Side-chain replacements in a minibinder against GldH

A tyrosine on a beta strand, offering both an aromatic face and a polar tip, was the most distinctive residue of the site studied on GldH, a gliding motility-associated lipoprotein from Porphyromonas. The site also included neighboring strands, loops and a leucine-rich helix. All structures were computed, and every change in binding was a prediction rather than a measurement.

The target sequence was: MRRIPRQVHRLLLLLLFLTLAMGCRGAREEGTYYAFQELTDGVWKQNMAVRFQLLFTSRASLHQIQIALRMDNRMEQMNLSLKAELQRNGYTYYTDTLRFHLADQPERWLRPGVLFHEYQAGLARALKMPYTGLFELRLTTLDERPLTGITAVGLRMKERP

The starting binder, with 63 residues and three helices, was: DELKELVRIYIKVFKKLLKEGVRKGNREFYIPVYKIHTKFLEEFLKENFSEEEKEELMKEYYQ

Structure prediction before any mutation:
């Protein structure tokens, strides 16, 4: 009995905090989440996982997920593959292989830029989750050698009703 | 019991506010909030309910 009133106060404080946060709206694209991670020295090592935390709030919604790679001029491979695993509490709920085609020839990149080149691959067009909550998307390389020239990895997720 | 129903209402309100905030572009803010809240909720349920009731309420939370 006596512990219930104290714990109820904590629940109410958390709810109040959440309500106040709802009032802070930005001029952002509705329903879209962006995350971006720079890689140290522009190298993606074979034993290195790039991780994104994804919060899913609906089991009825469909989610579109895209992965972007930012590259510099050091990249020598014309193709690369990533393994993607969506995990929670040791269980993998979704897995896929992402393939990026970067060039038809070593010096002829398909998406050239001044300083950086950016490529995108779709991980999922319509992902429906079995339950809500916080999941971790884990990306690892499938190449036998470290990938040099990848400076950043980005994620874009959009929720569709 | 009255406390159990209060917790169900609380969960429903929290999930609605979270869903609305995330859809309005605040997902980055709500990730740490969700982590802290979930830990607190689990501890609260462990202290105030049987293991069976806790599991029931957590299933509702993850729906």
């Amino acid at each position: 009995m006596r512990r219930i009133p104290r714990q109820v106060h904590r629940l109410l404080l958390l709810l109040l905090f959440l309500t106040l946060a709802m009032g802070c709206r930005g001029a952002r694209e509705e329903g879209t989440y962006y995350a971006f991670q720079e890689l140290t020295d522009g190298v993606w090592k074979q034993n290195m996982a790039v991780r994104f935390q994804l919060l899913f709030t609906s089991r009825a919604s469909l989610h579109q997920i895209q992965i972007a790679l930012r590259m510099d001029n050091r990249m020598e491979q014309m193709n690369l593959s990533l393994k993607a695993e969506l995990q929670r509490n040791g269980y993998t709920y979704y897995t896929d292989t992402l393939r990026f085609h970067l060039a038809d020839q070593p010096e002829r990149w398909l998406r050239p830029g001044v300083l950086f080149h950016e490529y995108q691959a779709g991980l999922a067009r319509a992902l429906k989750m079995p339950y809500t909550g916080l999941f971790e998307l884990r990306l690892t390389t499938l190449d036998e050698r470290p990938l040099t020239g990848i400076t950043a990895v980005g994620l874009r997720m959009k929720e569709r009703p | 019991d009255e406390l159990k129903e209060l917790v169900r209402i609380y969960i429903k309100v929290f999930k609605k506010l979270l869903k609305e905030g995330v859809r309005k572009g605040n997902r980055e803010f709500y990730i740490p909030v969700y982590k802290i809240h979930t830990k607190f909720l689990e501890e609260f349920l462990k202290e105030n309910f049987s293991e069976e009731e806790k599991e029931e309420l957590m299933k509702e939370y993850y729906q």

The binder's first two helices lay against the target's helical L11, L14, L15 and L18. Its second helix also met the strand tyrosine, Y33, and the nearby L55 and L134, while its third reached the backbone of target T132. All replacements below were made in the binder.

The first design combined Y34->W and E47->V. The tyrosine had rested on target L55, G133 and L134, and the glutamate had hydrogen-bonded to target Q7. The pair was predicted to boost binding and became the best design so far. The tryptophan kept the same partners, while the valine made no lasting contact. The larger ring may have covered the nonpolar patch more fully, although neither replacement was tested alone.

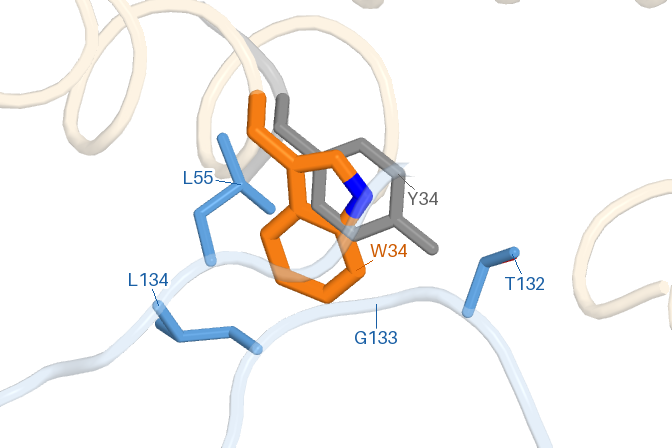
Y34->W beside target L55, G133 and L134, with the old side chain gray, the new one orange and target residues blue. Dashes in these pictures mark polar contacts in a single prediction; the discussion ignores those that don't recur across predictions.

L6->S and F49->G were then applied to that design. The leucine had touched target I4 and L12, and the phenylalanine target R2. Predicted binding was essentially unchanged, and neither was kept. The serine only grazed I4 and the glycine only grazed R2, suggesting that these contacts near the target's N-terminus contributed little.

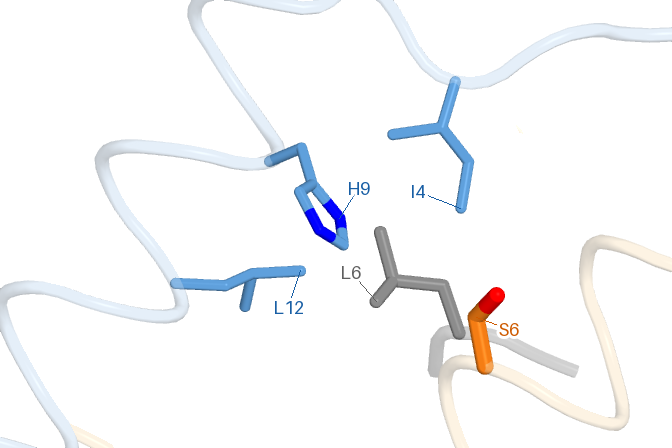
L6->S near target I4, H9 and L12.

R23->H and F29->H altered an arginine whose backbone bonded to that of target G31 and a phenylalanine that lay against target M22. This design was predicted to bind worse and was dropped. Binder H23 preserved the backbone bond, but binder H29 merely brushed target R25. A smaller, more polar ring probably suited the greasy methionine less well.

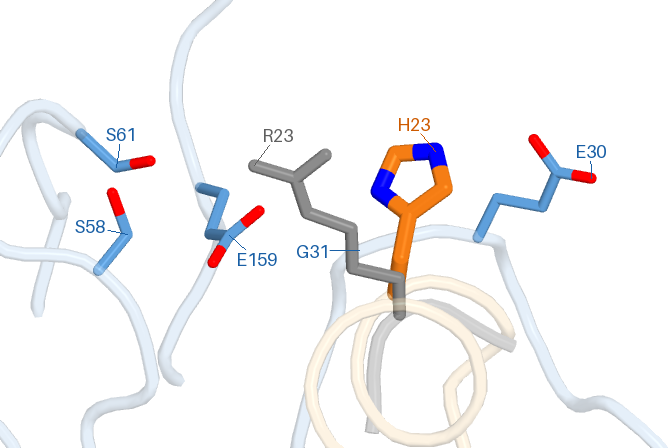
R23->H near target E30, G31 and E159.

The next design carried E2->M and Y30->D, where the glutamate had touched target I4 and the tyrosine target G23. The replacements were predicted to diminish binding and were discarded. The methionine found no stable partner, and the aspartate scarcely reached target L55. Exchanging an aromatic ring for a short, charged group beside nonpolar residues was a plausible cause.

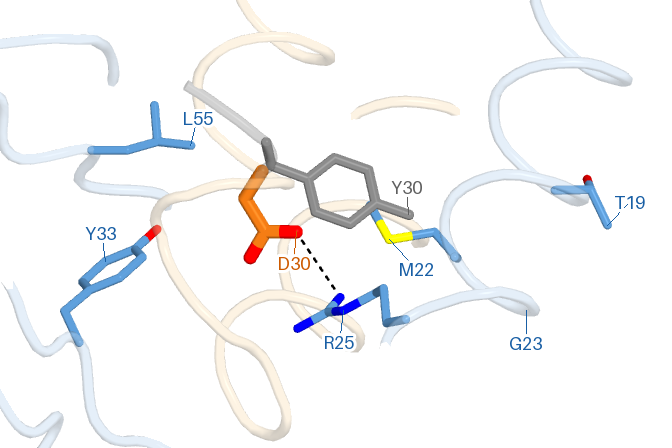
Y30->D among target M22, G23, Y33 and L55.

D1->S and L17->P replaced an aspartate salt-bridged to target R2 and a leucine resting on target L20. The design was predicted to bind far worse and was set aside. The serine lost R2, whereas the proline still touched L20. Since the salt bridge had also vanished in the L6->S design without apparent cost, the likelier culprit was proline, which lacks the amide hydrogen needed within a helix.

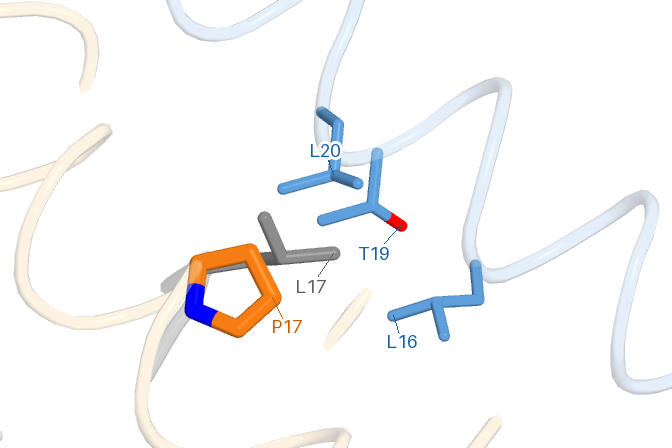
L17->P beside target L16, T19 and L20.

K19->R was paired with R27->Q. The lysine had leaned on target T57; the arginine had touched target Y33 and M157, bonded to the L55 backbone and formed a salt bridge with E159. Together they were predicted to boost binding, giving a new best design so far. Binder R19 took over the bridge to E159, hydrogen-bonded to target T57 and S61, and lay against S58. Binder Q27 retained the backbone bond and rested on Y33 and L55. The gain may have come from placing the branched, charged end of an arginine where it could engage both the acid and the loop's polar groups.

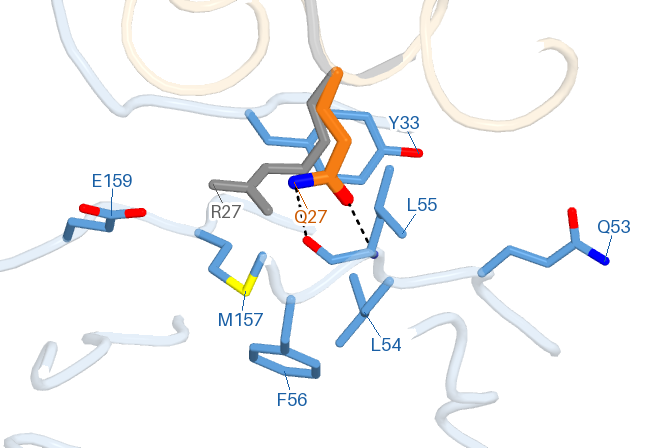
R27->Q among target Y33, L55, M157 and E159.

On this new background came D1->L and I31->M. The aspartate had only skimmed target M1 and R2, while the isoleucine sat against target Q53, L55 and L134. The design was predicted to bind worse and was not retained. The leucine made no persistent contact, and the methionine kept Q53 and L134 but traded L55 for target Y33 and L54. A flexible chain may have fitted this surface less snugly than a compact, branched one.

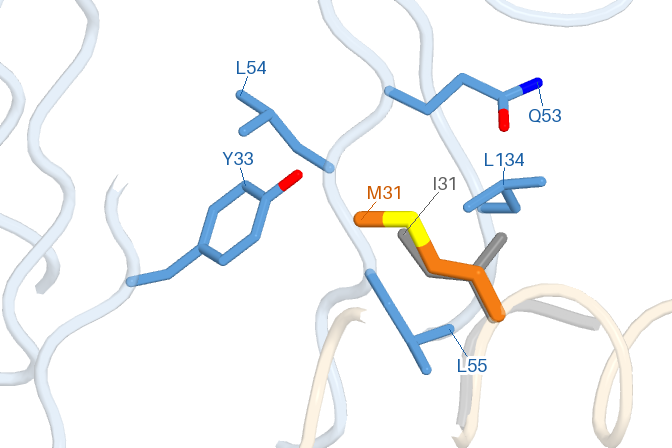
I31->M among target Y33, Q53, L54, L55 and L134.

Another design brought together L18->M, F40->L, F49->V and Q63->L. Binder L18 had touched target L55 and T57, F40 target L11 and L14, and F49 target R2, while binder Q63 had hydrogen-bonded to target R59. The set was predicted to diminish binding and was abandoned. The methionine shifted to target L18, binder L40 met target R10 and L11, and the valine lost contact. Binder L63 touched target R59 and Y131, bonding to R59 through its backbone. Reduced cover of L55 and L14 may have mattered, but no single replacement could be blamed.

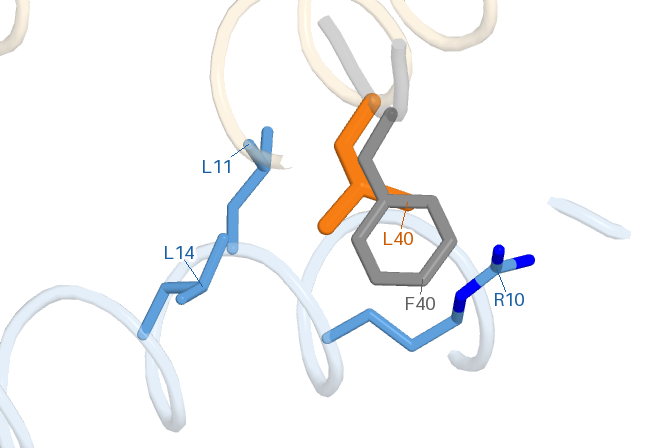
F40->L beside target R10, L11 and L14.

L3->V, V22->H, K24->S and Y62->T followed. The leucine had touched target R2 and P5, and the valine target T57; the lysine had grazed target M22, R28 and E29. The tyrosine had rested on target R88 and made backbone bonds with T132. Binding was predicted to weaken, so none was adopted. Binder V3 moved to target I4, S24 remained peripheral, and H22 gained hydrogen bonds to target T57 and the L55 backbone. Binder T62 kept the bonds to T132 but lost R88. That loss, and the withdrawal of binder L18 and I31 from L55, perhaps outweighed the new bonds.

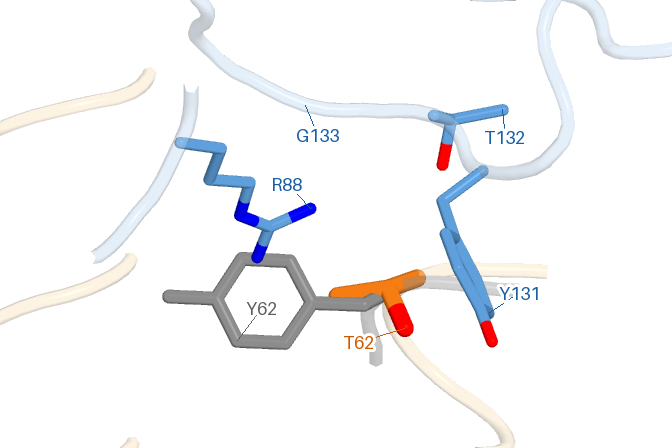
Y62->T near target R88, Y131 and T132.

D1->A, E20->K, F29->Y and I31->M were tested together. The aspartate had lightly touched target M1 and R2, and the glutamate target M22. The phenylalanine had lain on target F17 and A21, and the isoleucine on target Q53, L55 and L134. This design was predicted to bind far worse and was rejected. It could not be placed reliably on the target, so no contacts were available to explain the result.

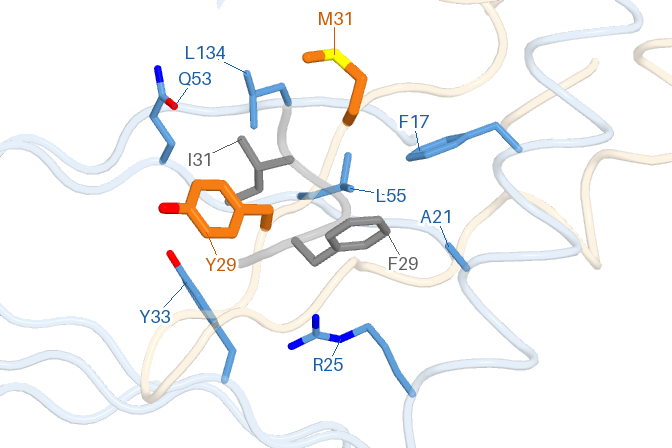
I31->M and F29->Y, laid onto the earlier design's pose, near target F17, A21, Q53, L55 and L134.

G25->Q and F40->M replaced a glycine loosely adjoining target R28, E29, G31 and T32 and the phenylalanine on target L11 and L14. Predicted binding stayed about level, and the best design so far stood. The glutamine bonded to the backbone of target A21 and touched R25, while the methionine lay on target R10 and L14. Binder position 40 apparently could do without a ring, unless the glutamine masked a loss.

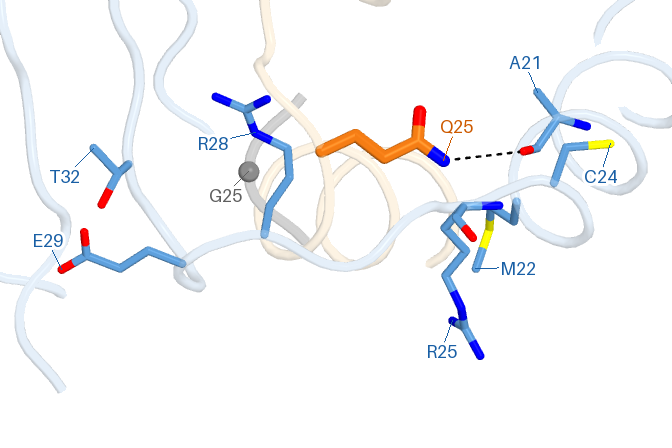
G25->Q near target A21, R25, R28 and E29.

In the design with K24->D and Q27->M, the old lysine had only skirted target M22, R28 and E29. The glutamine had touched target Y33 and L55 and bonded to the L55 backbone. No appreciable change in binding was predicted, and neither was carried forward. The aspartate stayed marginal, while the methionine gave up the hydrogen bond and spread across target Y33, L54, L55 and M157. Wider nonpolar contact may have compensated for the bond.

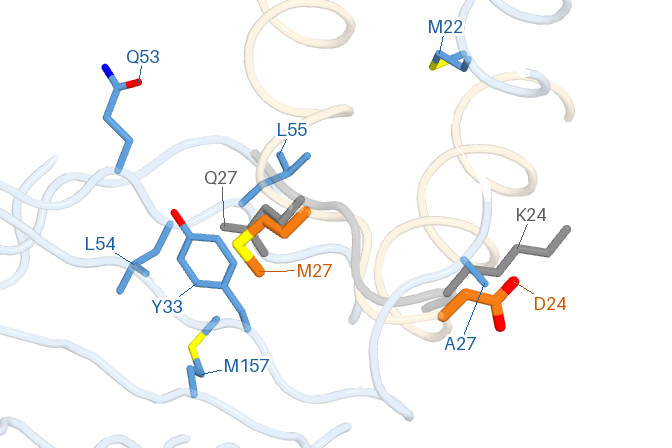
Q27->M and K24->D near target A27, Y33, L55 and M157.

I36->H and F49->N changed an isoleucine at the edge of target L14 and the phenylalanine on target R2. These replacements were predicted to diminish binding and were left out. Neither new residue held a contact. Because glycine had been tolerated at binder position 49, a polar histidine near the leucine-rich helix was the more likely liability, though the contacts offered little evidence.

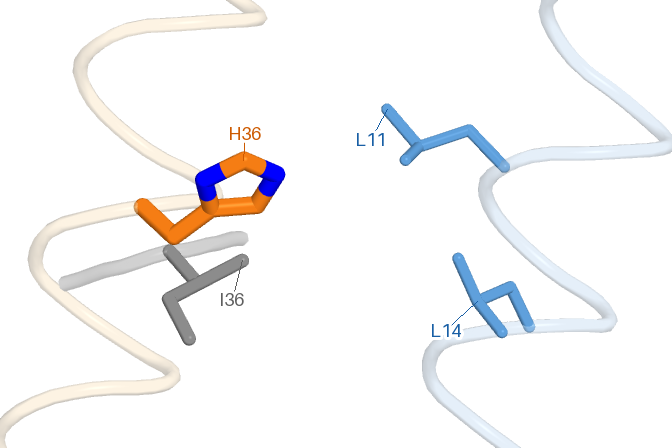
I36->H near target L11 and L14.

E20->D and Q63->I involved the glutamate that brushed target M22 and the glutamine that hydrogen-bonded to target R59. The design was predicted to bind worse and was not pursued. The aspartate still brushed M22, and the isoleucine touched R59 without bonding to it. The missing polar interaction, or aspartate's weaker preference for helices, could have been responsible.

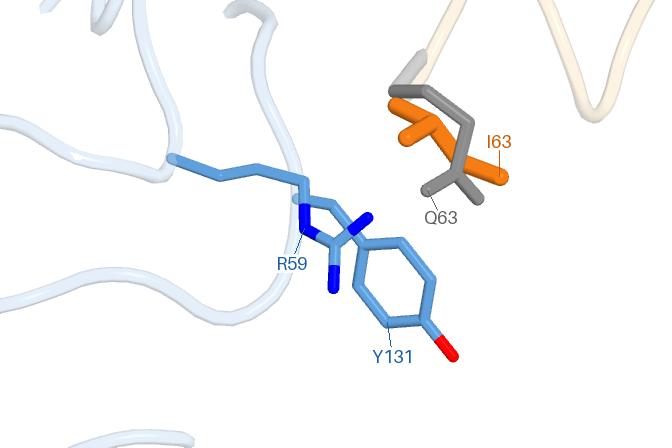
Q63->I beside target R59 and Y131.

E20->K and I31->A revisited the glutamate near target M22 and the isoleucine on target Q53, L55 and L134. Weaker binding was predicted, and the pair was discarded. The lysine settled against M22, but the alanine hardly reached L55 and L134, probably leaving them poorly covered. Together with the methionine designs, this suggested a preference for isoleucine, although position 31 never changed alone.

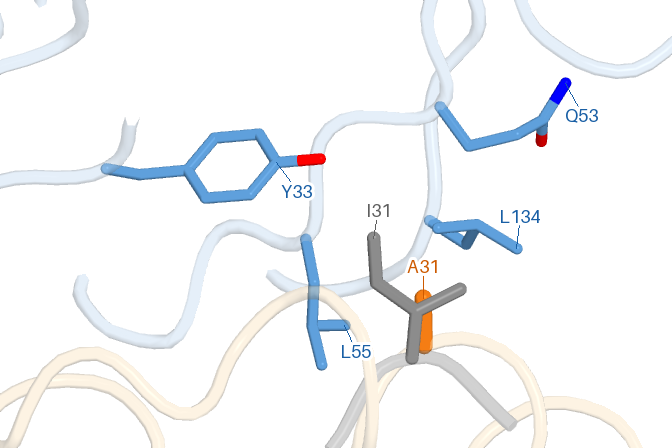
I31->A among target Y33, Q53, L55 and L134.

L18->V, H37->F, F40->V and F44->A were introduced as a group. The leucine had touched target L55 and T57, and the histidine target L14. Binder F40 had covered target L11 and L14, and F44 target P5, Q7, V8 and L11. The combination was predicted to boost binding and became the best design so far. Binder F37 spanned target L11, L14 and L15, V40 met target R10, L11 and L14, and A44 touched only Q7, while V18 made just glancing contacts. Binder L3, V7 and Y10 gained contact with target V8. Moving aromatic bulk to position 37 and trimming it farther along may have seated the target helix more closely.

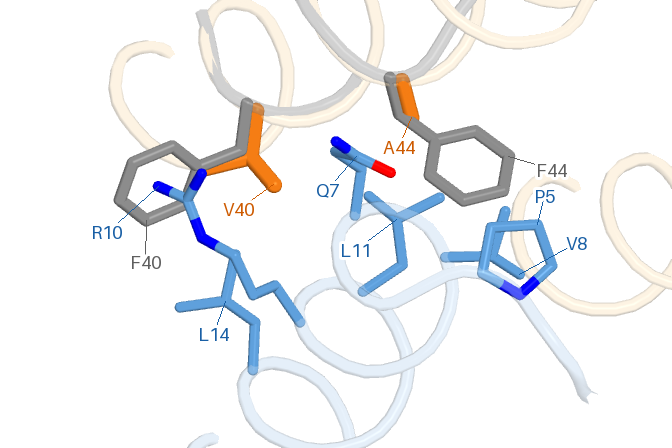
F40->V and F44->A along target Q7, V8, R10, L11 and L14.

That design then received Y10->F, V22->A, L41->I and A44->L. The tyrosine had lain across target V8, L11, L12 and L15, with the valine on target T57, the leucine on L11 and the alanine on Q7. It was predicted to bind worse, and the replacements were dropped. Binder F10 and I41 kept the same partners, but A22 largely lost T57. Binder L44 reached target V8 as binder L3 and V7 left it, so the added bulk may have displaced its neighbors.

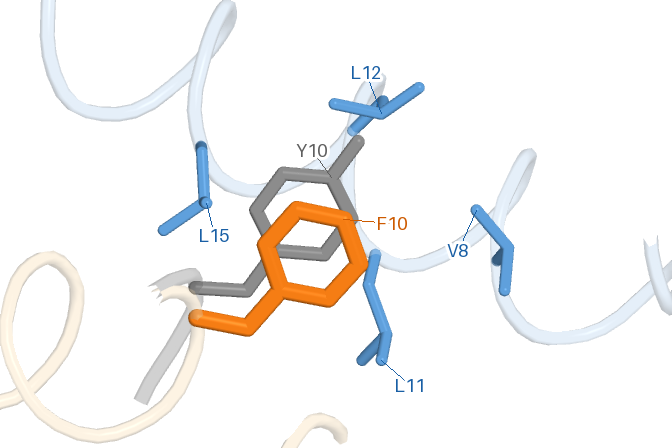
Y10->F against target V8, L11, L12 and L15.

The best design overall therefore carried L18->V, K19->R, R27->Q, Y34->W, H37->F, F40->V, F44->A and E47->V. It was predicted to bind far better than the starting design, with a confidently modelled interface.

Its sequence was: DELKELVRIYIKVFKKLVREGVRKGNQEFYIPVWKIFTKVLEEALKVNFSEEEKEELMKEYYQ

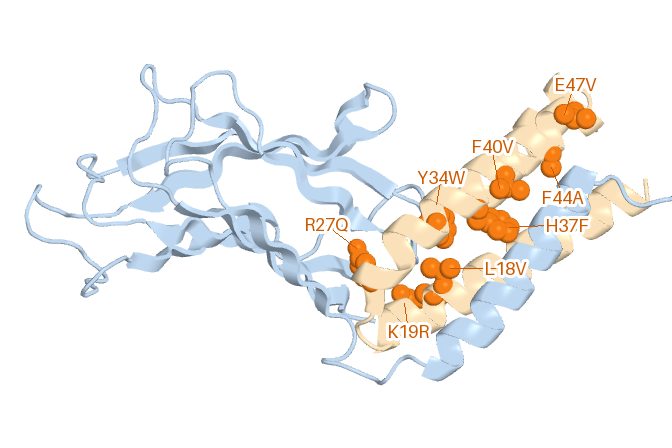
The final complex, with the target pale blue, the binder pale orange and side chains that differ from the start shown as orange spheres.

Taken together, the predictions favored a mainly nonpolar interface with well-placed polar anchors, although individual preferences remained inferences from grouped replacements. The target helix from V8 to M22 was best matched by aromatic residues at binder positions 10, 14, 29, 30 and 37, leucine at 17, and smaller side chains at 40 and 44. The patch around target Y33, L55 and L134 suited isoleucine at binder position 31, tryptophan at 34, and glutamine or methionine at 27. Among the polar contacts, the predictions favored binder R19 against target T57, S61 and E159, binder Y62 against target R88 and the T132 backbone, and binder Q63 near target R59. They disfavored proline within the first helix, polar or charged replacements at binder positions 29, 30 and 36, and a shorter or more flexible side chain at 31.